The binder covers a mixed surface on its target, a bacterial TNase-like domain-containing protein: a loop bearing neighbouring tryptophan and tyrosine rings, a cluster of acidic side chains, parts of several strands, and a helix rich in charged residues.

Target sequence: MKHKVTRIIDGDTFEISPNWEFEGQTGNIVRPRGYDAPEWYQDGHRAAKDKLENLILGEEVELKNPIKLTYDRLLCDVYYQEQKLANYFININTPKRL

Starting minibinder, 70 residues: QNLEPGKIYLLRGRDEDGEPAYLQFSVETGIAFSIKGKKITRRIIPKAKLVAIVARVFRKNPDATLEVLN

This is the structural model for those sequences.
Amino acid sequence: MKHKVTRIIDGDTFEISPNWEFEGQTGNIVRPRGYDAPEWYQDGHRAAKDKLENLILGEEVELKNPIKLTYDRLLCDVYYQEQKLANYFININTPKRL
Amino acid sequence: QNLEPGKIYLLRGRDEDGEPAYLQFSVETGIAFSIKGKKITRRIIPKAKLVAIVARVFRKNPDATLEVLN
């Protein structure tokens, strides 16, 4: 099933339509697995958000391998044009350190 | 800013688009919740980094506030 990306919340979180369904729940917020974007209080937040927006806003994506909900966001693999979305971001965002 | 270990703080600011954003944190545990719109992210942030974040947010957002919640 493909979903249209309707709004970018930040560099690793976006909204879709139609809603996803997972374990009896539905929602429209997706958190792609495999990368992490800067938060609003960190440098690079705007740049990461803009990159995701330019890449997928208004485009279709596929959600695969749903893992869990975290505050109503679905953590899953996201595919855009048959590639994992994370592939576009892995070398930019490795924030786990520290 | 003097961040007291037994206190929980709410930092209010804005992102680069002017959207309201928040960081609620405990200095003692380092547990922090970053909140913007429907997105909530949990992090563990050491005290020294919390001090730097607060300073940066106030530097970039003159209207920012820091409130004690407990």
């Amino acid at each position: 099933m493909k979903h249209k990306v309707t709004r970018i919340i930040d560099g690793d979180t976006f909204e879709i339509s139609p809603n996803w369904e997972f374990e009896g729940q539905t929602g429209n917020i997706v958190r792609p697995r495999g990368y992490d974007a800067p938060e609003w209080y960190q440098d690079g937040h705007r740049a990461a958000k803009d990159k995701l927006e330019n890449l997928i806003l208004g485009e279709e994506v596929e959600l695969k391998n749903p893992i869990k909900l975290t505050y109503d966001r679905l953590l899953c693999d996201v595919y855009y044009q048959e590639q994992k979305l994370a592939n576009y971001f892995i070398n930019i965002n490795t924030p786990k350190r520290l | 800013q003097n961040l007291e270990p037994g206190k929980i703080y709410l930092l209010r600011g804005r992102d680069e688009d002017g959207e309201p954003a928040y960081l609620q944190f405990s200095v003692e545990t380092g547990i922090a919740f970053s909140i913007k719109g429907k997105k909530i992210t949990r992090r563990i942030i050491p005290k020294a980094k919390l001090v730097a974040i607060v300073a940066r947010v106030f530097r970039k957002n003159p209207d920012a506030t820091l409130e004690v919640l407990n």

All structures and outcomes here come from computation, and none has been checked in the laboratory. Each round mutates the current lead, the best binder so far, beginning with the starting design.

Q: What does p.Glu16Lys/p.Lys36Met do?

A: Predicted affinity is far lower, and no reliable bound structure emerges. In the current lead, Glu16 rests against target Arg46, while Lys36 hydrogen-bonds to target His45 and the Ile9 backbone. Charge repulsion at Arg46 or methionine's inability to donate those bonds could be responsible.

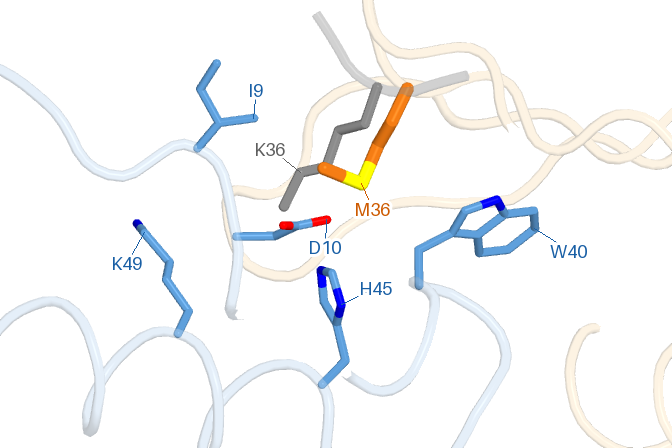
The p.Lys36Met site, with the old side chain gray, the new one orange, and target residues including Ile9, Trp40 and His45 blue. These views use one predicted model apiece and draw its polar contacts as dashes; the description keeps to bonds found in a majority of the models.

Q: How does p.Glu16Gln fare?

A: The modelled interface deteriorates sharply, leaving the binder's placement uncertain. Glutamine keeps glutamate's size without its charge, so this particular design may depend on attraction to target Arg46.

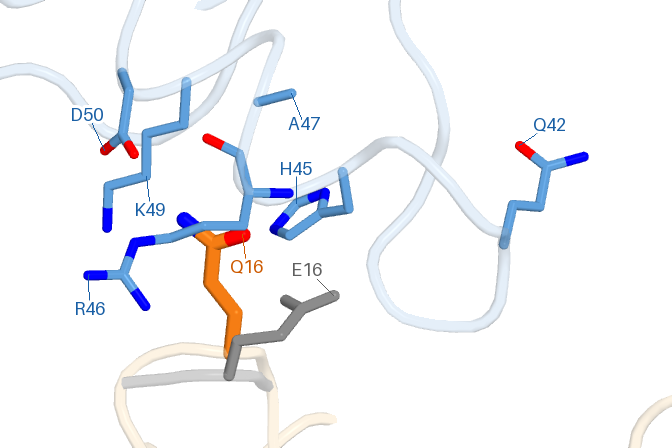
The p.Glu16Gln variant overlaid on the earlier pose, near target Arg46, Lys49 and Asp50.

Q: What follows from p.Ile40Tyr?

A: Predicted affinity is about the same. Either side chain lies against target Tyr71, and the ring brings no evident advantage.

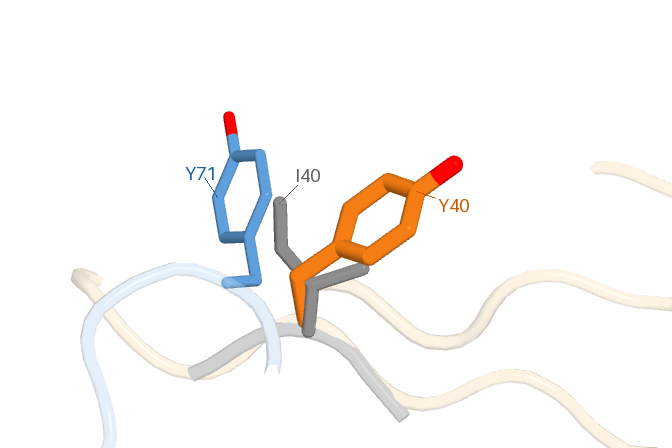
The p.Ile40Tyr site beside target Tyr71.

Q: What about p.Ala21Gly/p.Lys49Glu?

A: The modelled interface holds steady. Glycine gives up most of binder Ala21's contact with target Trp40, apparently at little cost. Binder position 49 makes no lasting target contact with either charge.

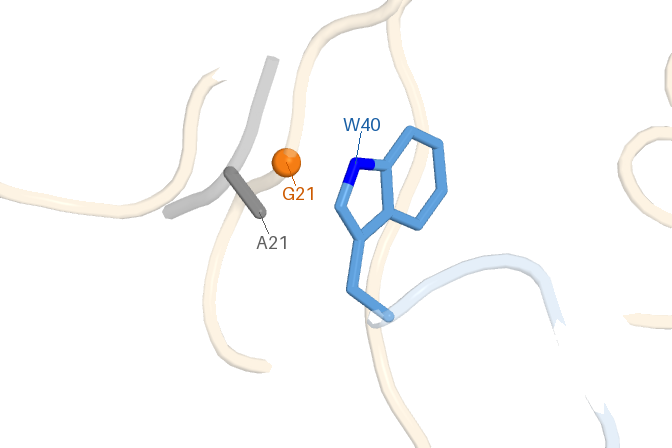
The p.Ala21Gly site beside target Trp40.

Q: How does the design respond to p.Glu16Asp?

A: Predicted affinity is essentially unchanged. Aspartate stays against target Arg46 and adds backbone-mediated hydrogen bonds with it. The shorter acid seems an adequate substitute.

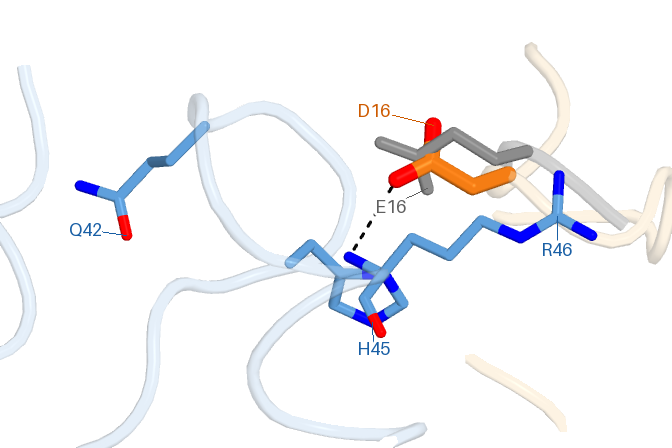
The p.Glu16Asp site with target Gln42, His45 and Arg46.

Q: What comes of p.Asp15Tyr/p.Lys38Leu?

A: The modelled interface deteriorates greatly, with no dependable pose to inspect. Previously, binder Asp15 grazes target Trp40, His45 and Lys49, and binder Lys38 leans on target Ile29. A bulky ring replacing an acid may suit the region near Lys49 poorly, but neither mutation is tested alone.

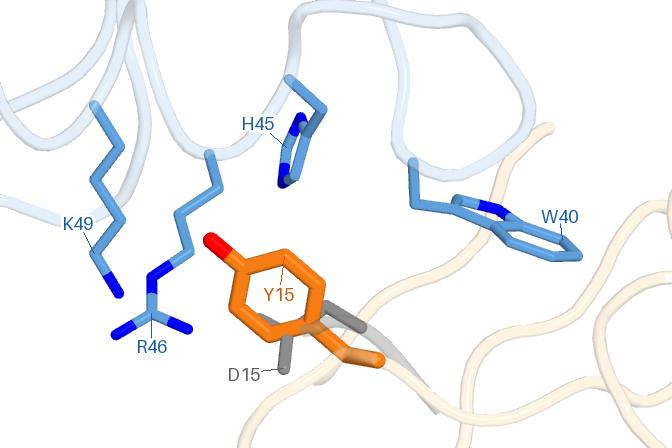
The p.Asp15Tyr site with target Trp40, His45, Arg46 and Lys49.

Q: What is the effect of p.Leu11Ser/p.Arg42Leu?

A: Predicted affinity is lower, and the binder cannot be placed reliably. In the current lead, Leu11 touches target Trp40 and Arg42 only brushes target Tyr71. Small, polar serine plausibly removes nonpolar cover from the tryptophan, though either mutation could contribute.

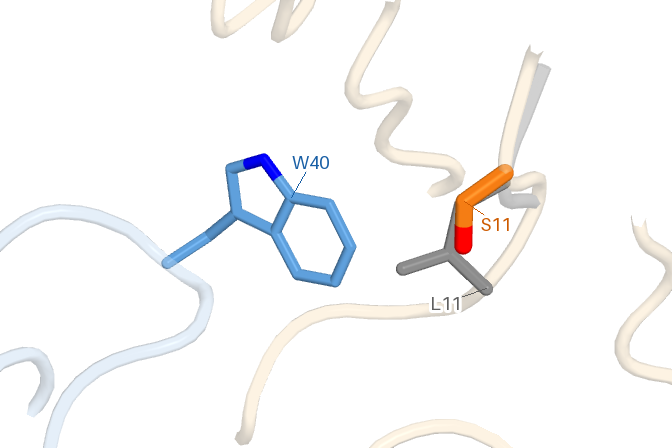
The p.Leu11Ser site beside target Trp40.

Q: What happens with p.Lys36Leu?

A: The modelled interface improves greatly, and this variant replaces the starting design as the current lead. On the binder's third strand, lysine hydrogen-bonds to target Ile9 and His45 but holds its charge near target Lys49. Leucine instead sits against target Trp40. Nonpolar packing and relief from repulsion probably outweigh the lost hydrogen bonds.

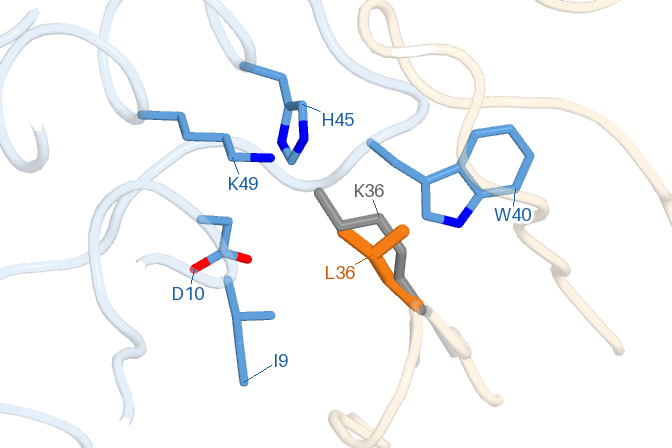
The p.Lys36Leu site with target Ile9, Trp40, His45 and Lys49.

Q: How does p.Glu16Arg/p.Ile40Val compare with the current lead?

A: Predicted affinity is much lower, and the new contacts cannot be established. Beforehand, binder Glu16 touches target Arg46 and hydrogen-bonds to its backbone, while binder Ile40 meets target Tyr71 and Arg73. Repulsion between arginines would fit the first round, although valine's share is unknown.

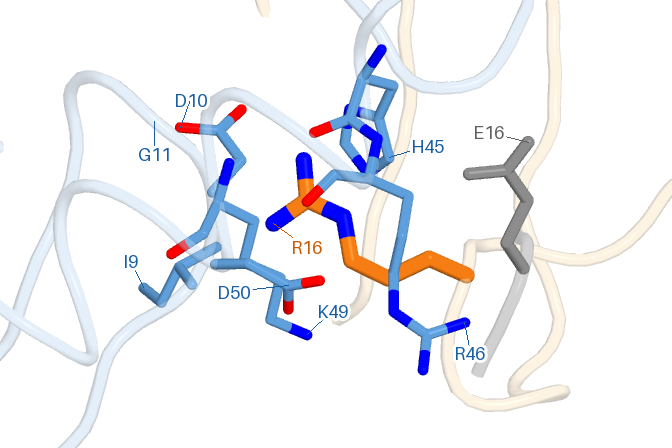
The p.Glu16Arg site overlaid on the earlier pose, near target His45, Arg46 and Lys49.

Q: What does p.Ala21Arg/p.Leu36Met do?

A: The modelled interface deteriorates. Both new side chains still reach target Trp40, and methionine also touches target Asp10 and His45. Losses elsewhere include the salt bridge from binder Lys39 to target Glu39, so the longer side chains may disturb the surrounding fit.

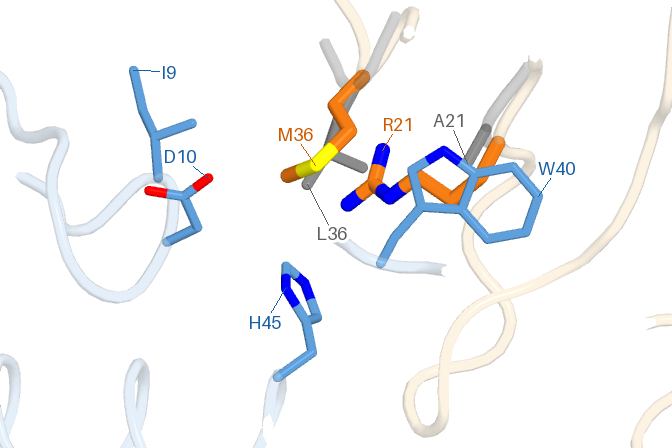
The p.Ala21Arg/p.Leu36Met sites with target Ile9, Asp10, Trp40 and His45.

Q: And p.Arg14Lys/p.Leu36Ala?

A: This pair gives far lower predicted affinity. Binder position 14 only skims target Trp40 before and after, whereas alanine at 36 gives up leucine's packing and scarcely reaches target Ile9 or Trp40. An underfilled nonpolar contact is the likelier cause.

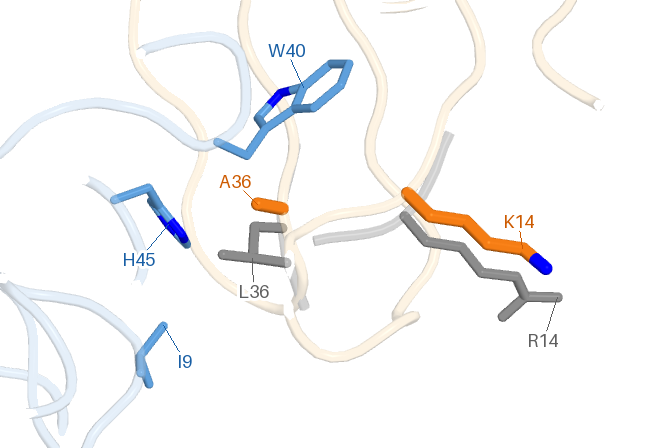
The p.Arg14Lys/p.Leu36Ala sites with target Ile9, Trp40 and His45.

Q: What results from p.Ile40Met/p.Ile45Met?

A: The modelled interface is comparable. Binder Met40 preserves the contact with target Tyr71 and its own backbone's hydrogen bond to target Arg73, while binder Met45 still meets target Tyr41. Both fourth-strand positions seem to accept another sizeable nonpolar residue.

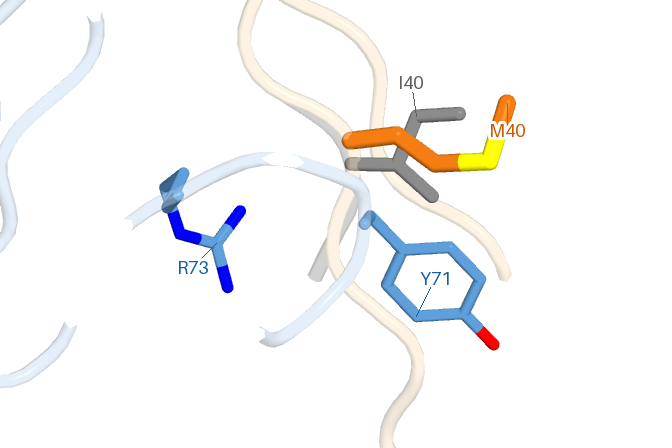
The p.Ile40Met site with target Tyr71 and Arg73.

Q: How does p.Arg14Lys/p.Phe33Tyr fare?

A: Predicted affinity hardly moves. Binder positions 14 and 33 remain at the fringes of target Trp40 and Tyr71, respectively. Tolerance of Lys14 here strengthens the inference that Ala36 causes the earlier drop.

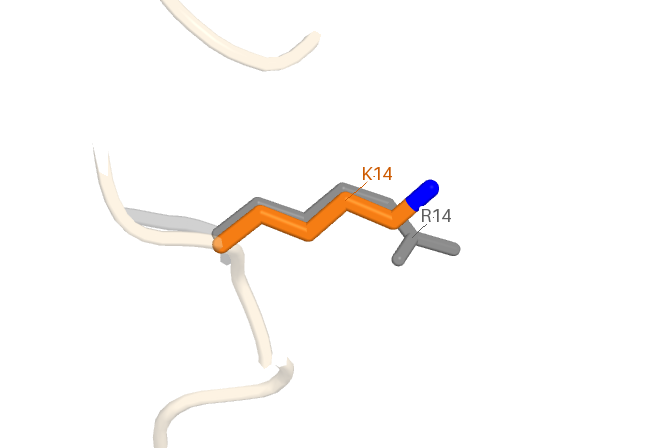
The p.Arg14Lys site, with no target residue near enough to draw.

Q: What follows from p.Glu16Gln/p.Arg56Phe?

A: Predicted affinity is higher, and both mutations join Leu36 in the current lead. On the binder's helix, Phe56 keeps arginine's packing against target Tyr41, Gln42 and Asp43, without its hydrogen bond or salt bridge. Binder Gln16 still touches target Arg46, trading a hydrogen bond to that backbone for one to target Asp50 and contact with target Lys49.

The same glutamine is very costly in the second round. Its effect may depend on the surrounding sequence, or phenylalanine may compensate for it, so the credit belongs to the pair.

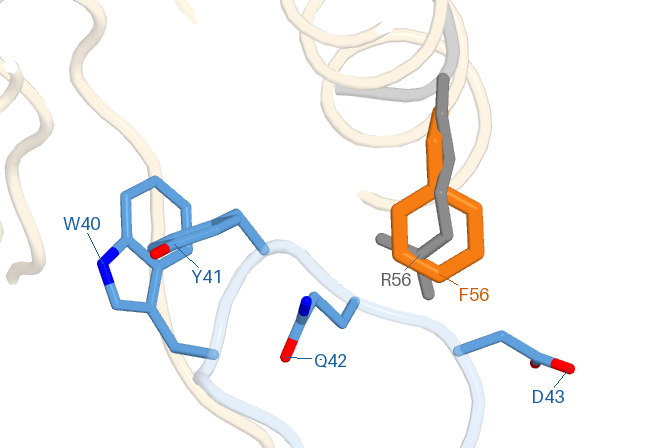
The p.Arg56Phe site with target Trp40, Tyr41, Gln42 and Asp43.

Q: What is the effect of p.Glu4Arg?

A: The modelled interface stays much as it is. Neither residue in this binder loop engages the target consistently, which probably explains why charge reversal is tolerated.

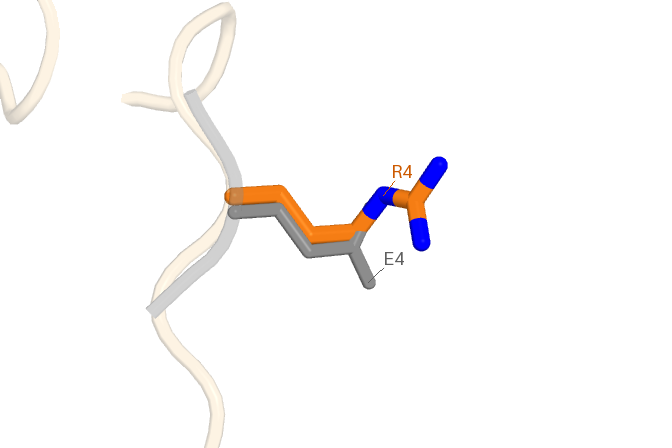
The p.Glu4Arg site, with no target residue in drawing range.

Q: What happens with p.Asp17Glu?

A: Predicted affinity is lower. Either acid forms a salt bridge with target Lys49 and lies near the like-charged target Glu53. However, neighbouring binder Gln16 loses its contacts with target Lys49 and Asp50, suggesting that the extra length unsettles this loop.

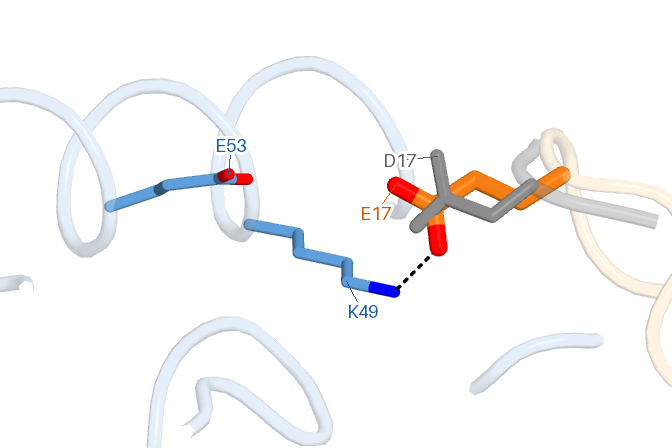
The p.Asp17Glu site with target Lys49 and Glu53.

Q: What comes of p.Pro5Asp/p.Gln24Phe?

A: There is little change in predicted affinity. Neither position has a persistent target contact before or after. Binder Tyr22 loses its backbone hydrogen bond to target Trp40 with no evident net penalty.

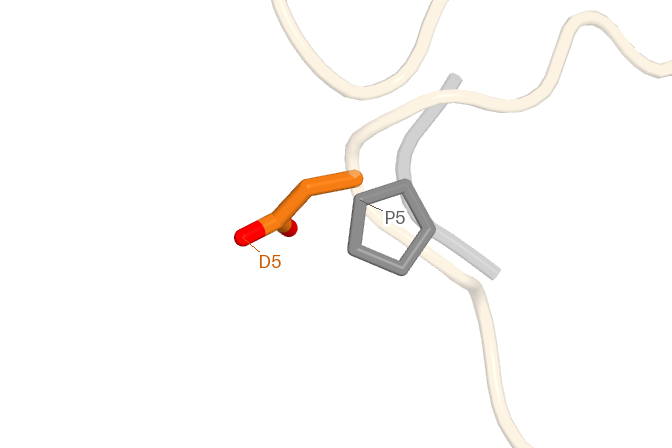
The p.Pro5Asp site, with no target residue close enough to show.

Q: How does the design respond to p.Arg14His/p.Lys60Val?

A: The modelled interface improves, and both mutations enter the current lead. Neither strand position 14 nor helix position 60 holds a steady target contact before or after, and binder Gln16 stops touching target Lys49. The contacts do not explain this gain.

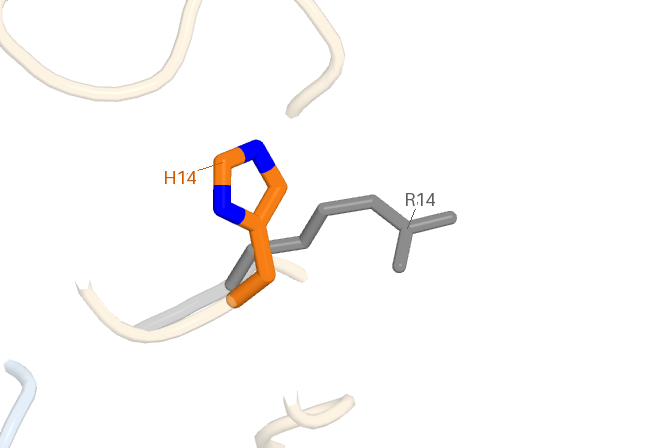
The p.Arg14His site, with no target residue near enough to include.

The best design overall carries p.Arg14His/p.Glu16Gln/p.Lys36Leu/p.Arg56Phe/p.Lys60Val. Its interface is modelled with confidence, and its predicted affinity is far higher than that of the starting design.

Final sequence: QNLEPGKIYLLRGHDQDGEPAYLQFSVETGIAFSILGKKITRRIIPKAKLVAIVAFVFRVNPDATLEVLN

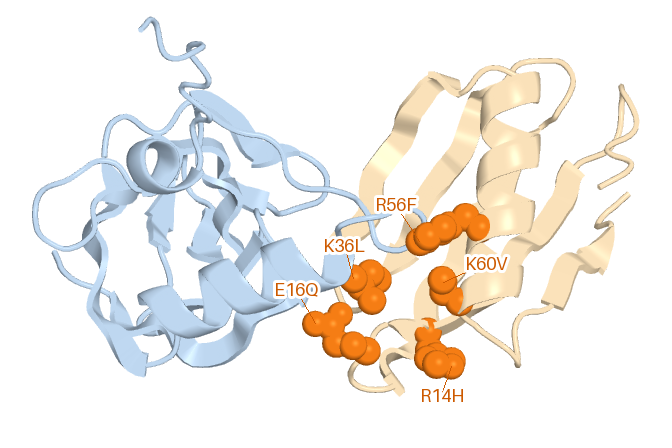
The whole final complex, with the target pale blue, the binder pale orange, and side chains that differ from the start as orange spheres.

The predictions favor a binder that surrounds target Trp40 and Tyr41 with nonpolar side chains. Binder Leu11, Ala21, Leu36 and Val57 cover the tryptophan, with Ser34 and the Tyr22 backbone supplying hydrogen bonds. Binder Leu23, Ile45, Ile53, Phe56 and Val57 meet the tyrosine. Leucine at binder position 36 is the one gain traced to a single mutation. Binder position 40, against target Tyr71, is more permissive, accepting isoleucine, methionine or tyrosine.

Around this core, the favored design pairs opposite charges. Binder Lys39 bridges to target Asp10, Asp12 and Glu39, binder Arg43 to target Glu39, and binder Glu19 to target Arg7, although no round varies these positions. Binder Asp15 and Asp17 pair with target Lys49, and the shorter acid is preferred at 17. Beside target Arg46, binder position 16 takes either acid in the starting design, while glutamine is part of a gain only alongside Leu36 and Phe56. Binder His14 and Val60 are favored together for reasons that remain unclear.

The predictions argue against lysine at binder position 36 and glutamate at 17. With less certainty, because the evidence comes from paired mutations, they also discourage a positive charge at 16, a very small side chain at 36, and a small polar residue at 11.